Researcher: The target is the bacterial penicillinase repressor: MPQLKESELEVLRILWEQGPQKPAEIQEQFAWIIENGTLRSVLRGLVESGHATREKQGKAYFYRASASKRNMLSKMFRRMADVFTGGSPAELITQLVQAEKLSPDEIEQLRQIAQDEPKRPKKKQRK

The starting nanobody, numbered sequentially along its chain: QVQLQESGGGLVQAGGSLRLSCAAAGRPESIVIVGWFRQAPGKEREFVGTMTRSGDRTYYADSVKGRFIISRDNAKNTVYLQMNSLKPEDTAVYYCAAIAYFKRYGILEIYWGQGTQVTVSS

Backbone model:
């Protein structure tokens, strides 16, 4: 999976914090100066990659992140656990806690994800 | 972003030792976990071991436990893999990888080095 560029992450940060936004609103909230043409190219790439969707309301398009920040973090965490610890989310959490870079809220989120392993599908029972 | 570069590979006879280095550049302060991986020809890349930023926790694959030791030098932003009692089965390209956390976006990312060849002859 290709890594997201910083401009793409900045768009997603804005959308996660503010909800659906028009390109002009996104541009105003960028931490650095971005040209309109460049921003529209970034938005197109995010839509094409499935990280954002757009919806027309009146004459304007509104963009939104396809997944919540929480869901994106969950996917990244699971992929990393599969790679780094042979699929042991609990061991990866232990290492992330000891790194002391994530906030307590982020750690608790990851703990809940690791504890909430997808339940096996319920078997239909004839009773 | 983070850039990783491995070094220290080479040819060694069975029973010998090598020390690999993984130097981090770019934004090494974002690194939270470093790991070593290897890929033999025709095989999938396999996990070798990891070390947390503090160095208090290491985890090793069963195939290397007791023979390989991960250590680090924070002043040089470098992590090492000391490989002892090498076997022909340890022949592979060795990669370092790092998990980085970028607080502004609240995301985790994986970065890979380009690899260094280790060849263990009988």
């Amino acid at each position: 999976m290709p890594q997201l560029k910083e401009s793409e992450l900045e768009v997603l940060r804005i959308l996660w914090e503010q909800g659906p936004q028009k390109p002009a609103e996104i541009q105003e909230q960028f931490a650095w100066i971005i040209e309109n043409g460049t921003l529209r190219s970034v938005l197109r790439g995010l839509v094409e990659s499935g990280h954002a969707t757009r919806e027309k309301q009146g004459k304007a398009y509104f963009y939104r992140a396809s997944a919540s920040k929480r869901n994106m973090l969950s996917k990244m965490f699971r992929r990393m656990a599969d790679v780094f610890t042979g699929g042991s989310p609990a061991e990866l959490i232990t290492q992330l806690v000891q790194a002391e870079k994530l906030s307590p809220d982020e750690i608790e989120q990851l703990r809940q994800i690791a504890q909430d392993e997808p339940k096996r599908p319920k078997k239909k029972q004839r009773k | 972003q983070v850039q990783l570069q491995e070094s220290g590979g080479g040819l060694v006879q069975a029973g010998g030792s090598l020390r690999l280095s993984c130097a981090a550049a770019g934004r090494p302060e974002s690194i939270v976990i470093v790991g070593w991986f290897r890929q033999a020809p025709g095989k999938e890349r396999e996990f070798v071991g990891t070390m947390t930023r503090s160095g208090d926790r290491t985890y090793y694959a069963d195939s290397v436990k007791g023979r390989f030791i991960i250590s680090r030098d924070n002043a040089k932003n470098t992590v090492y893999l000391q490989m002892n009692s090498l076997k022909p089965e340890d022949t592979a390209v060795y990669y370092c990888a790092a998990i980085a956390y970028f607080k502004r976006y609240g995301i985790l990312e994986i970065y890979w080095g380009q690899g260094t060849q280790v060849t263990v002859s009988s």

Modeller: All structures and outcomes here are computed, not measured.

Researcher: How would Tyr105→Arg with Ile110→Tyr change the interaction?

Modeller: It is predicted to weaken it greatly, leaving no reliable pose. In CDR3, Tyr105 lies against target Glu6, Leu9, Glu10 and Arg13, and Ile110 against target Met80 and Phe84. Either replacement could be responsible. We keep the starting sequence as the working design until a candidate beats it.

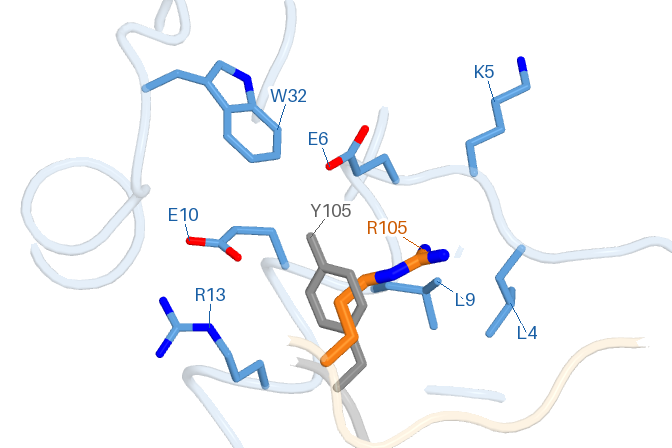
Tyr105→Arg overlaid on the earlier pose near target Glu6, Leu9, Glu10 and Arg13, with the old side chain gray, the new orange and target residues blue. The close-ups each come from a single predicted structure, whose polar contacts are dashed; the discussion ignores those that don't recur across predictions.

Researcher: What happens with Thr52→Phe and Tyr101→Leu?

Modeller: Predicted binding gets weaker. In CDR2, residue 52 trades target Gln95 for Glu91. Tyr101 touches target Lys101 and Leu102 and hydrogen-bonds to Glu106, whereas leucine, lacking a hydroxyl, meets only target Ala99.

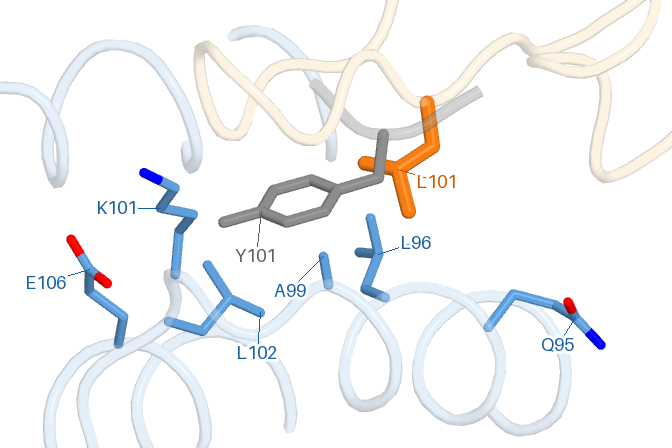
Tyr101→Leu near target Ala99, Lys101, Leu102 and Glu106.

Researcher: Tell me whether Gly35→Glu with Tyr105→Glu improves affinity.

Modeller: No, predicted affinity drops sharply, and the pose becomes uncertain. Gly35 grazes target Phe84, so glutamate may force a charge into a nonpolar spot, while Glu105 could repel target Glu6 and Glu10.

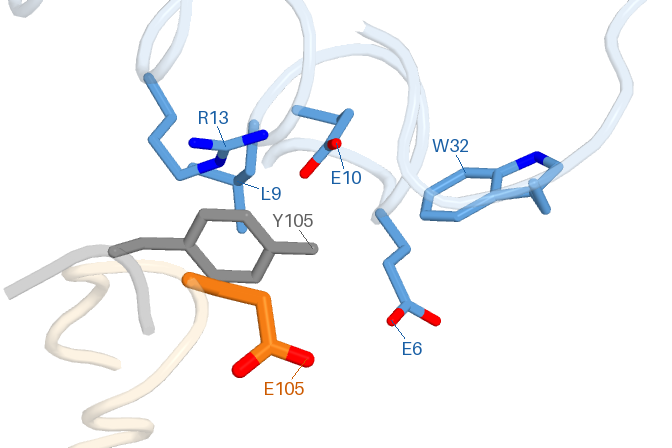
Tyr105→Glu overlaid on the earlier pose near target Glu6, Glu10 and Arg13.

Researcher: Is binding worse or better with Tyr105→Ser and Gly106→Val?

Modeller: Worse, in the prediction. Val106 gains contact with target Lys69, but serine only brushes the target, probably being too small to replace the ring. Binder Leu108 also loses target Leu96.

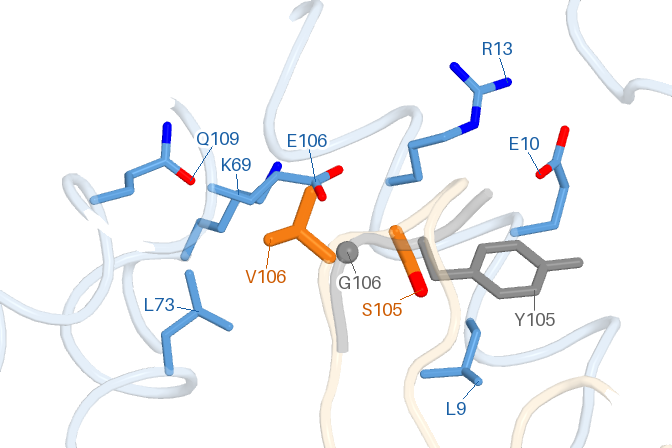
Tyr105→Ser and Gly106→Val near target Leu9, Arg13 and Lys69.

Researcher: Sort Ala97→Val with Leu108→Met: stronger, weaker or no change.

Modeller: Weaker, as modelled. Residue 97 still touches target Phe84. Met108 keeps target Met80 and Leu96 but swaps Leu73 for Phe77, and binder Ile110 loses its backbone hydrogen bond to target Gln3, suggesting that the loop shifts.

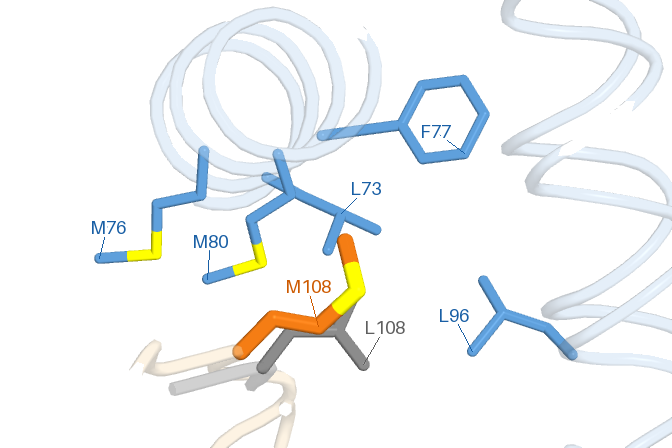
Leu108→Met among target Leu73, Phe77, Met80 and Leu96.

Researcher: How would Tyr59→Phe, Ala97→Glu, Leu108→Ile and Glu109→Arg affect the interaction?

Modeller: They are expected to weaken it severely, with no trustworthy pose. Placing a charged Glu97 where alanine meets target Phe84 is one plausible cause among the four.

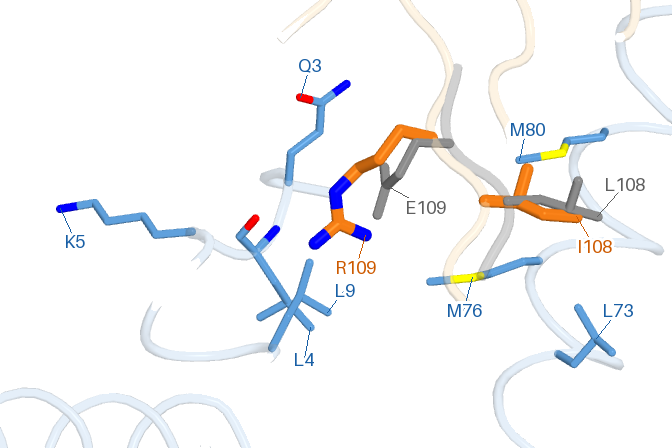
Leu108→Ile and Glu109→Arg overlaid on the earlier pose near target Gln3, Leu73 and Met80.

Researcher: What if we go with Arg53→Phe, Arg57→Leu, Tyr101→Leu and Ile110→Val?

Modeller: Computed binding weakens. Phe53 removes a positive charge near target Lys101, and Leu57 spreads from target Gln98 to Thr94, Gln95 and Lys124. But Leu101 loses the bond to target Glu106, and the shorter Val110 gives up target Phe84 and Gln3. Those losses may outweigh the gains.

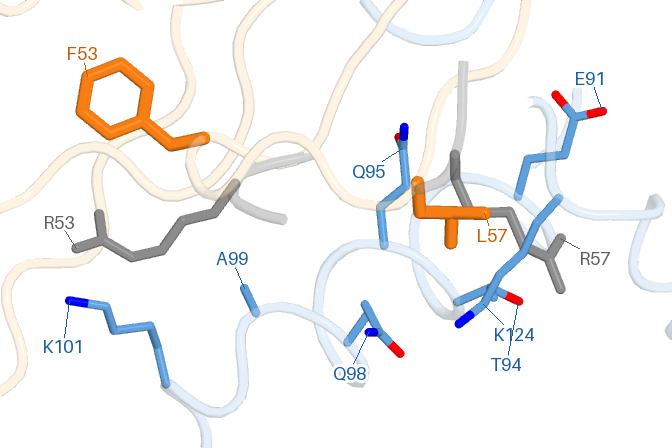
Arg57→Leu and Arg53→Phe near target Thr94, Gln95, Gln98 and Lys101.

Researcher: Do Tyr101→Gln and Ile110→Asn improve affinity?

Modeller: No, predicted affinity falls steeply, and no dependable pose emerges. Both introduce polar amides where larger side chains cover nonpolar surface, at target Leu102 and at Met80 and Phe84 respectively, which is probably costly.

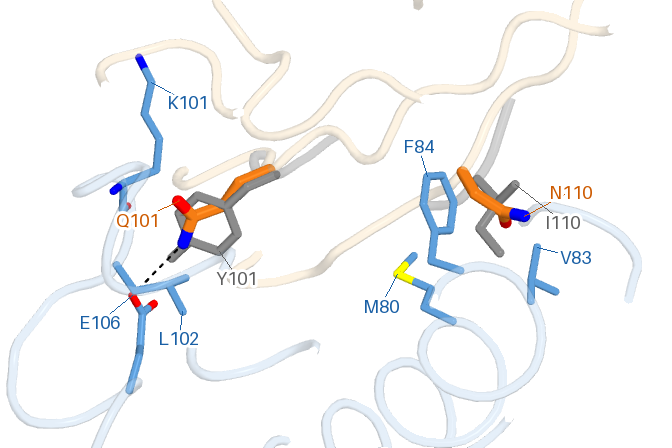
Tyr101→Gln and Ile110→Asn near target Met80, Phe84, Leu102 and Glu106.

Researcher: Worse or better with Val32→Pro and Val34→Ile?

Modeller: Worse, by prediction. In CDR1, residue 32 keeps target Ala99 but exchanges Lys101 for Leu96, while residue 34 still only skims target Phe84. These small differences don't explain the loss.

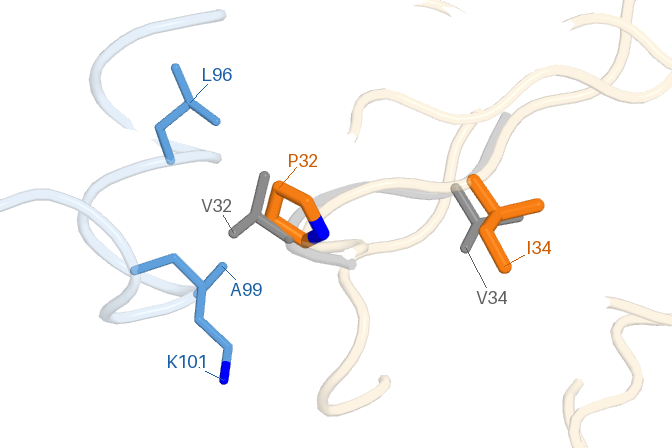
Val32→Pro and Val34→Ile near target Leu96, Ala99 and Lys101.

Researcher: Is Arg57→Ala with Ile110→Met stronger, weaker or unchanged?

Modeller: Stronger, as predicted, so this becomes the working design. Met110 retains target Gln3, Met80 and Phe84 and adds Arg79 and Val83, as suits a long, flexible, nonpolar chain. Ala57 still touches target Gln98, while binder Thr52 and Ser54 gain target Ala99. Either mutation may contribute.

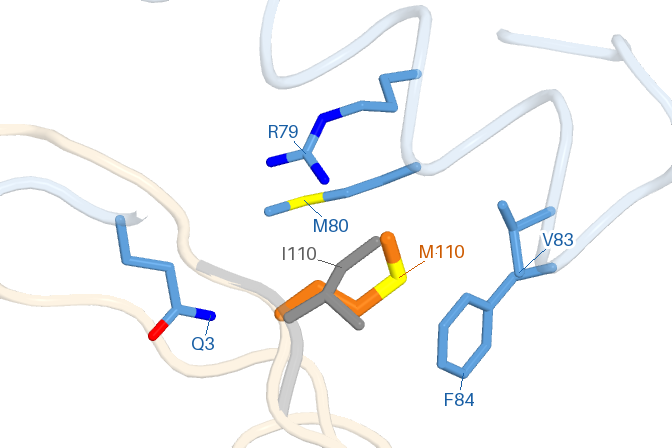
Ile110→Met against target Arg79, Met80, Val83 and Phe84.

Researcher: How would Thr52→Trp with Tyr59→Ser change things?

Modeller: It should weaken binding, the prediction says. Thr52 fits against target Gln95, Gln98 and Ala99, but bulky tryptophan keeps only Gln95. Ser59 loses tyrosine's contact with target Gln95 and its hydrogen bond to Gln98.

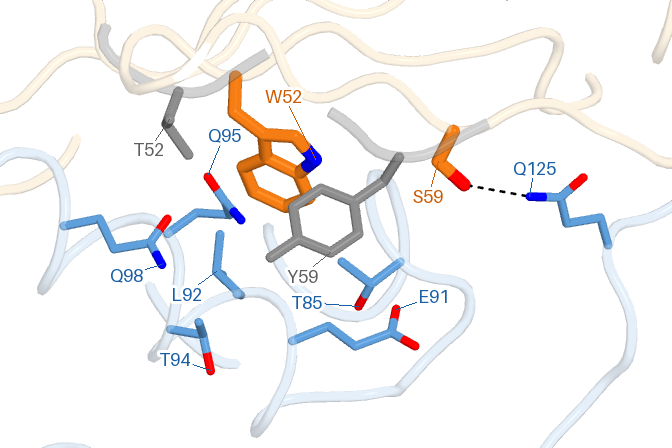
Thr52→Trp and Tyr59→Ser near target Gln95 and Gln98.

Researcher: What happens with Thr50→Asn and Tyr59→Val?

Modeller: Nothing much; predicted binding is roughly unchanged, and the working design stays. Asn50 preserves the hydrogen bond to target Gln95 but leaves Phe84, and Val59 loses the bond to target Gln98. Those lost contacts appear dispensable.

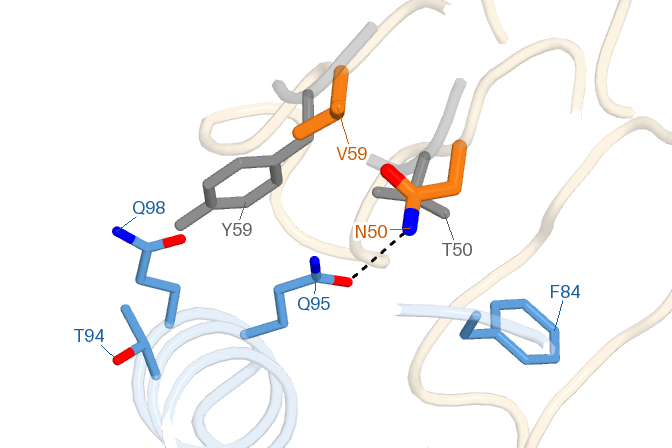
Thr50→Asn and Tyr59→Val near target Phe84, Gln95 and Gln98.

Researcher: Tell me whether Thr50→His, Tyr59→Ser, Arg104→Asn and Gly106→Glu improve affinity.

Modeller: No, modelled affinity drops. His50 loses the hydrogen bond to target Gln95, Ser59 loses contact, and Asn104 forfeits the salt bridge to target Glu10. The binder's new glutamate pairs with target Lys69 but sits near the target's own Glu106, which may offset that gain.

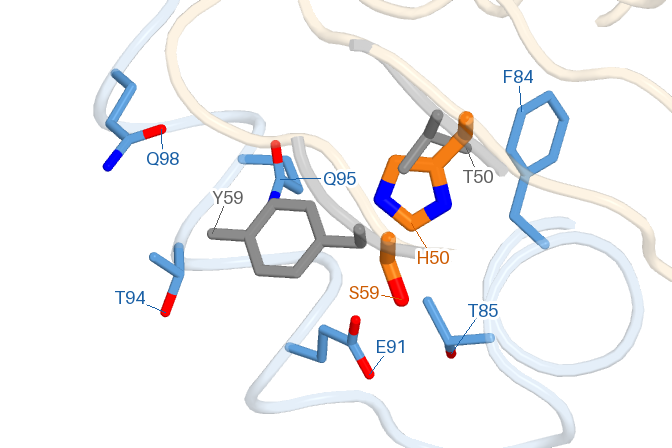
Thr50→His and Tyr59→Ser near target Phe84, Gln95 and Gln98.

Researcher: Is binding worse or better with Leu108→Phe and Tyr111→Phe?

Modeller: Better, in the prediction, and both join the working design. Phe108 keeps target Leu73, Met80 and Leu110 and also reaches Leu96 and Leu102. Residue 111 touches target Gln3 either way, so fuller packing of the hydrophobic pocket is the likelier cause, though it isn't tested alone.

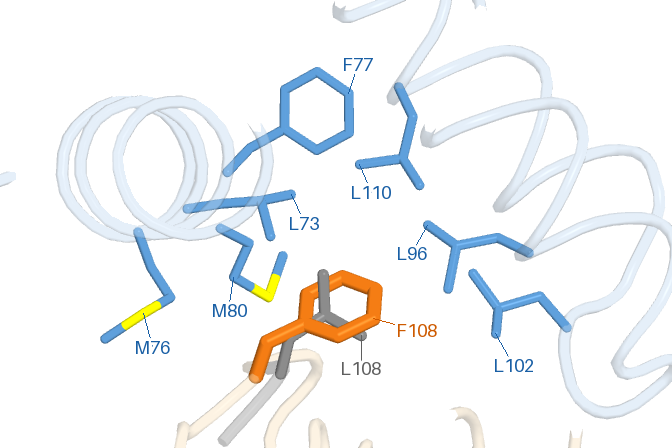
Leu108→Phe among target Leu73, Met80, Leu96, Leu102 and Leu110.

Researcher: Sort Ser30→Thr, Thr52→Asn, Arg104→His and Tyr105→Leu: stronger, weaker or no change.

Modeller: Much weaker, as computed. Thr30 makes no lasting contact, and Asn52 keeps only target Gln98. His104 loses the salt bridge to target Glu10. Leu105 still covers target Leu9 and Arg13 and gains a backbone bond to Lys69, but loses tyrosine's hydrogen bond to Glu6. Both links to that acidic patch are gone.

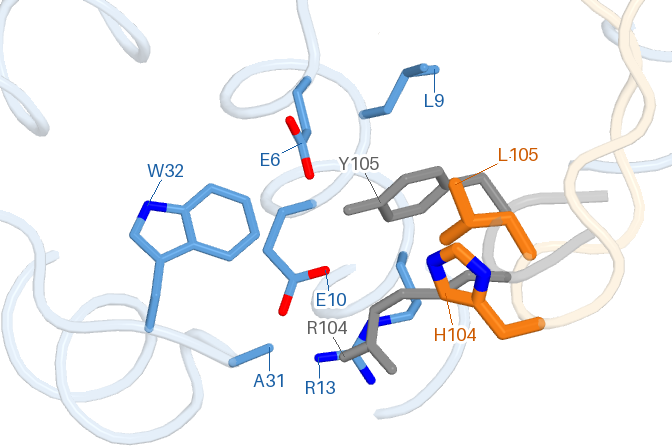
Tyr105→Leu and Arg104→His near target Glu6, Leu9, Glu10 and Arg13.

Researcher: How would Ala57→Leu with Phe108→Ile change the interaction?

Modeller: It is predicted to weaken it. Leu57 adds target Gln95, but Ile108 gains only target Phe77 while losing Leu96, Leu102 and Leu110, so it probably underfills the pocket. Binder Lys103 also loses its salt bridge to target Glu106.

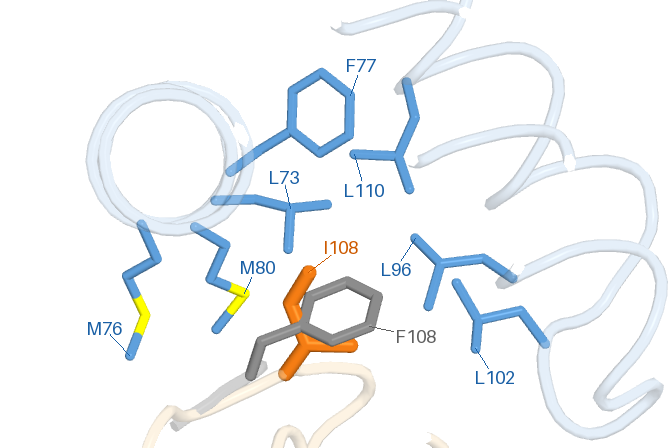
Phe108→Ile among target Leu73, Phe77, Leu96, Leu102 and Leu110.

Researcher: What happens with Val34→Ile, Asp56→Asn, Ile107→Val and Glu109→Gln?

Modeller: Predicted binding improves, and the working design takes all four. Asn56 hydrogen-bonds to the backbone of target Gln98, and Gln109 to that of Leu4 while touching Gln3. Amides can donate hydrogen bonds where the loosely engaged carboxylates cannot, which may explain the gain. Val107 keeps target Leu9 and Trp16, and Ile34 has no stable contact.

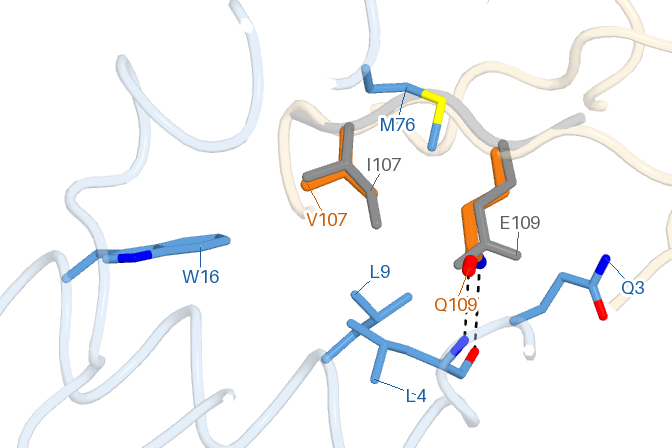
Glu109→Gln and Ile107→Val near target Gln3, Leu4, Leu9 and Trp16.

Researcher: Do Tyr59→Thr and Ala98→Thr improve affinity?

Modeller: No, predicted affinity is about steady, so neither is kept. Thr59 loses the bond to target Gln98 and only grazes Glu91 and Gln95, while binder residue 98 remains marginal to target Phe84. Tyr59 again looks replaceable.

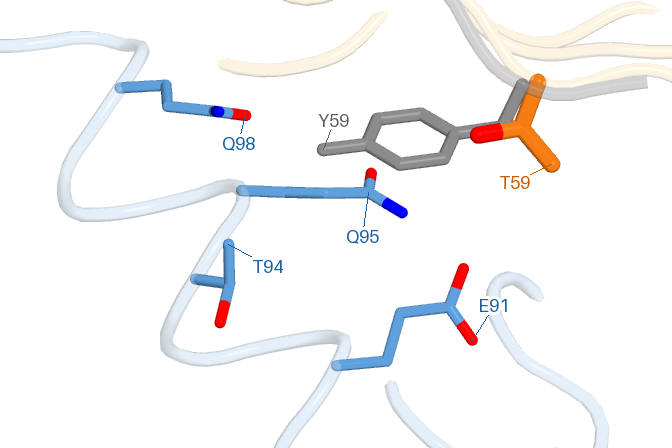
Tyr59→Thr near target Glu91, Gln95 and Gln98.

Researcher: Which design is best overall?

Modeller: The one carrying Val34→Ile, Asp56→Asn, Arg57→Ala, Ile107→Val, Leu108→Phe, Glu109→Gln, Ile110→Met and Tyr111→Phe. It is predicted to bind far better than the start, with a confidently modelled interface: QVQLQESGGGLVQAGGSLRLSCAAAGRPESIVIIGWFRQAPGKEREFVGTMTRSGNATYYADSVKGRFIISRDNAKNTVYLQMNSLKPEDTAVYYCAAIAYFKRYGVFQMFWGQGTQVTVSS

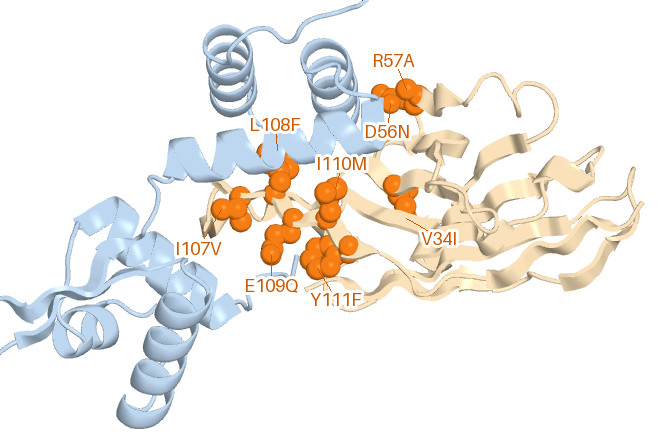
The final complex, with the target pale blue, the binder pale orange and the mutated side chains as orange spheres.

Researcher: What does this target want from a binder?

Modeller: The predictions favor a hydrophobic center supplied mainly by CDR3: an aromatic ring at binder position 108 for the pocket around target Leu73, Met80 and Leu96, and a long nonpolar chain at 110 over target Met80, Val83 and Phe84. Binder Ile33, Phe37 and Ile99 also cover that Phe84.

Around this, they favor Tyr101 and Lys103 facing target Glu106, Arg104 and Tyr105 facing target Glu6 and Glu10, and neutral amides at binder positions 56 and 109 for backbone hydrogen bonds. Small residues suit 52 and 57, while 59 tolerates some change.

They disfavor replacing Thr52, Tyr101 or Tyr105, putting short or polar side chains at 110, and introducing charges beside target Phe84. Every candidate combines mutations, so these preferences for individual positions remain inferences.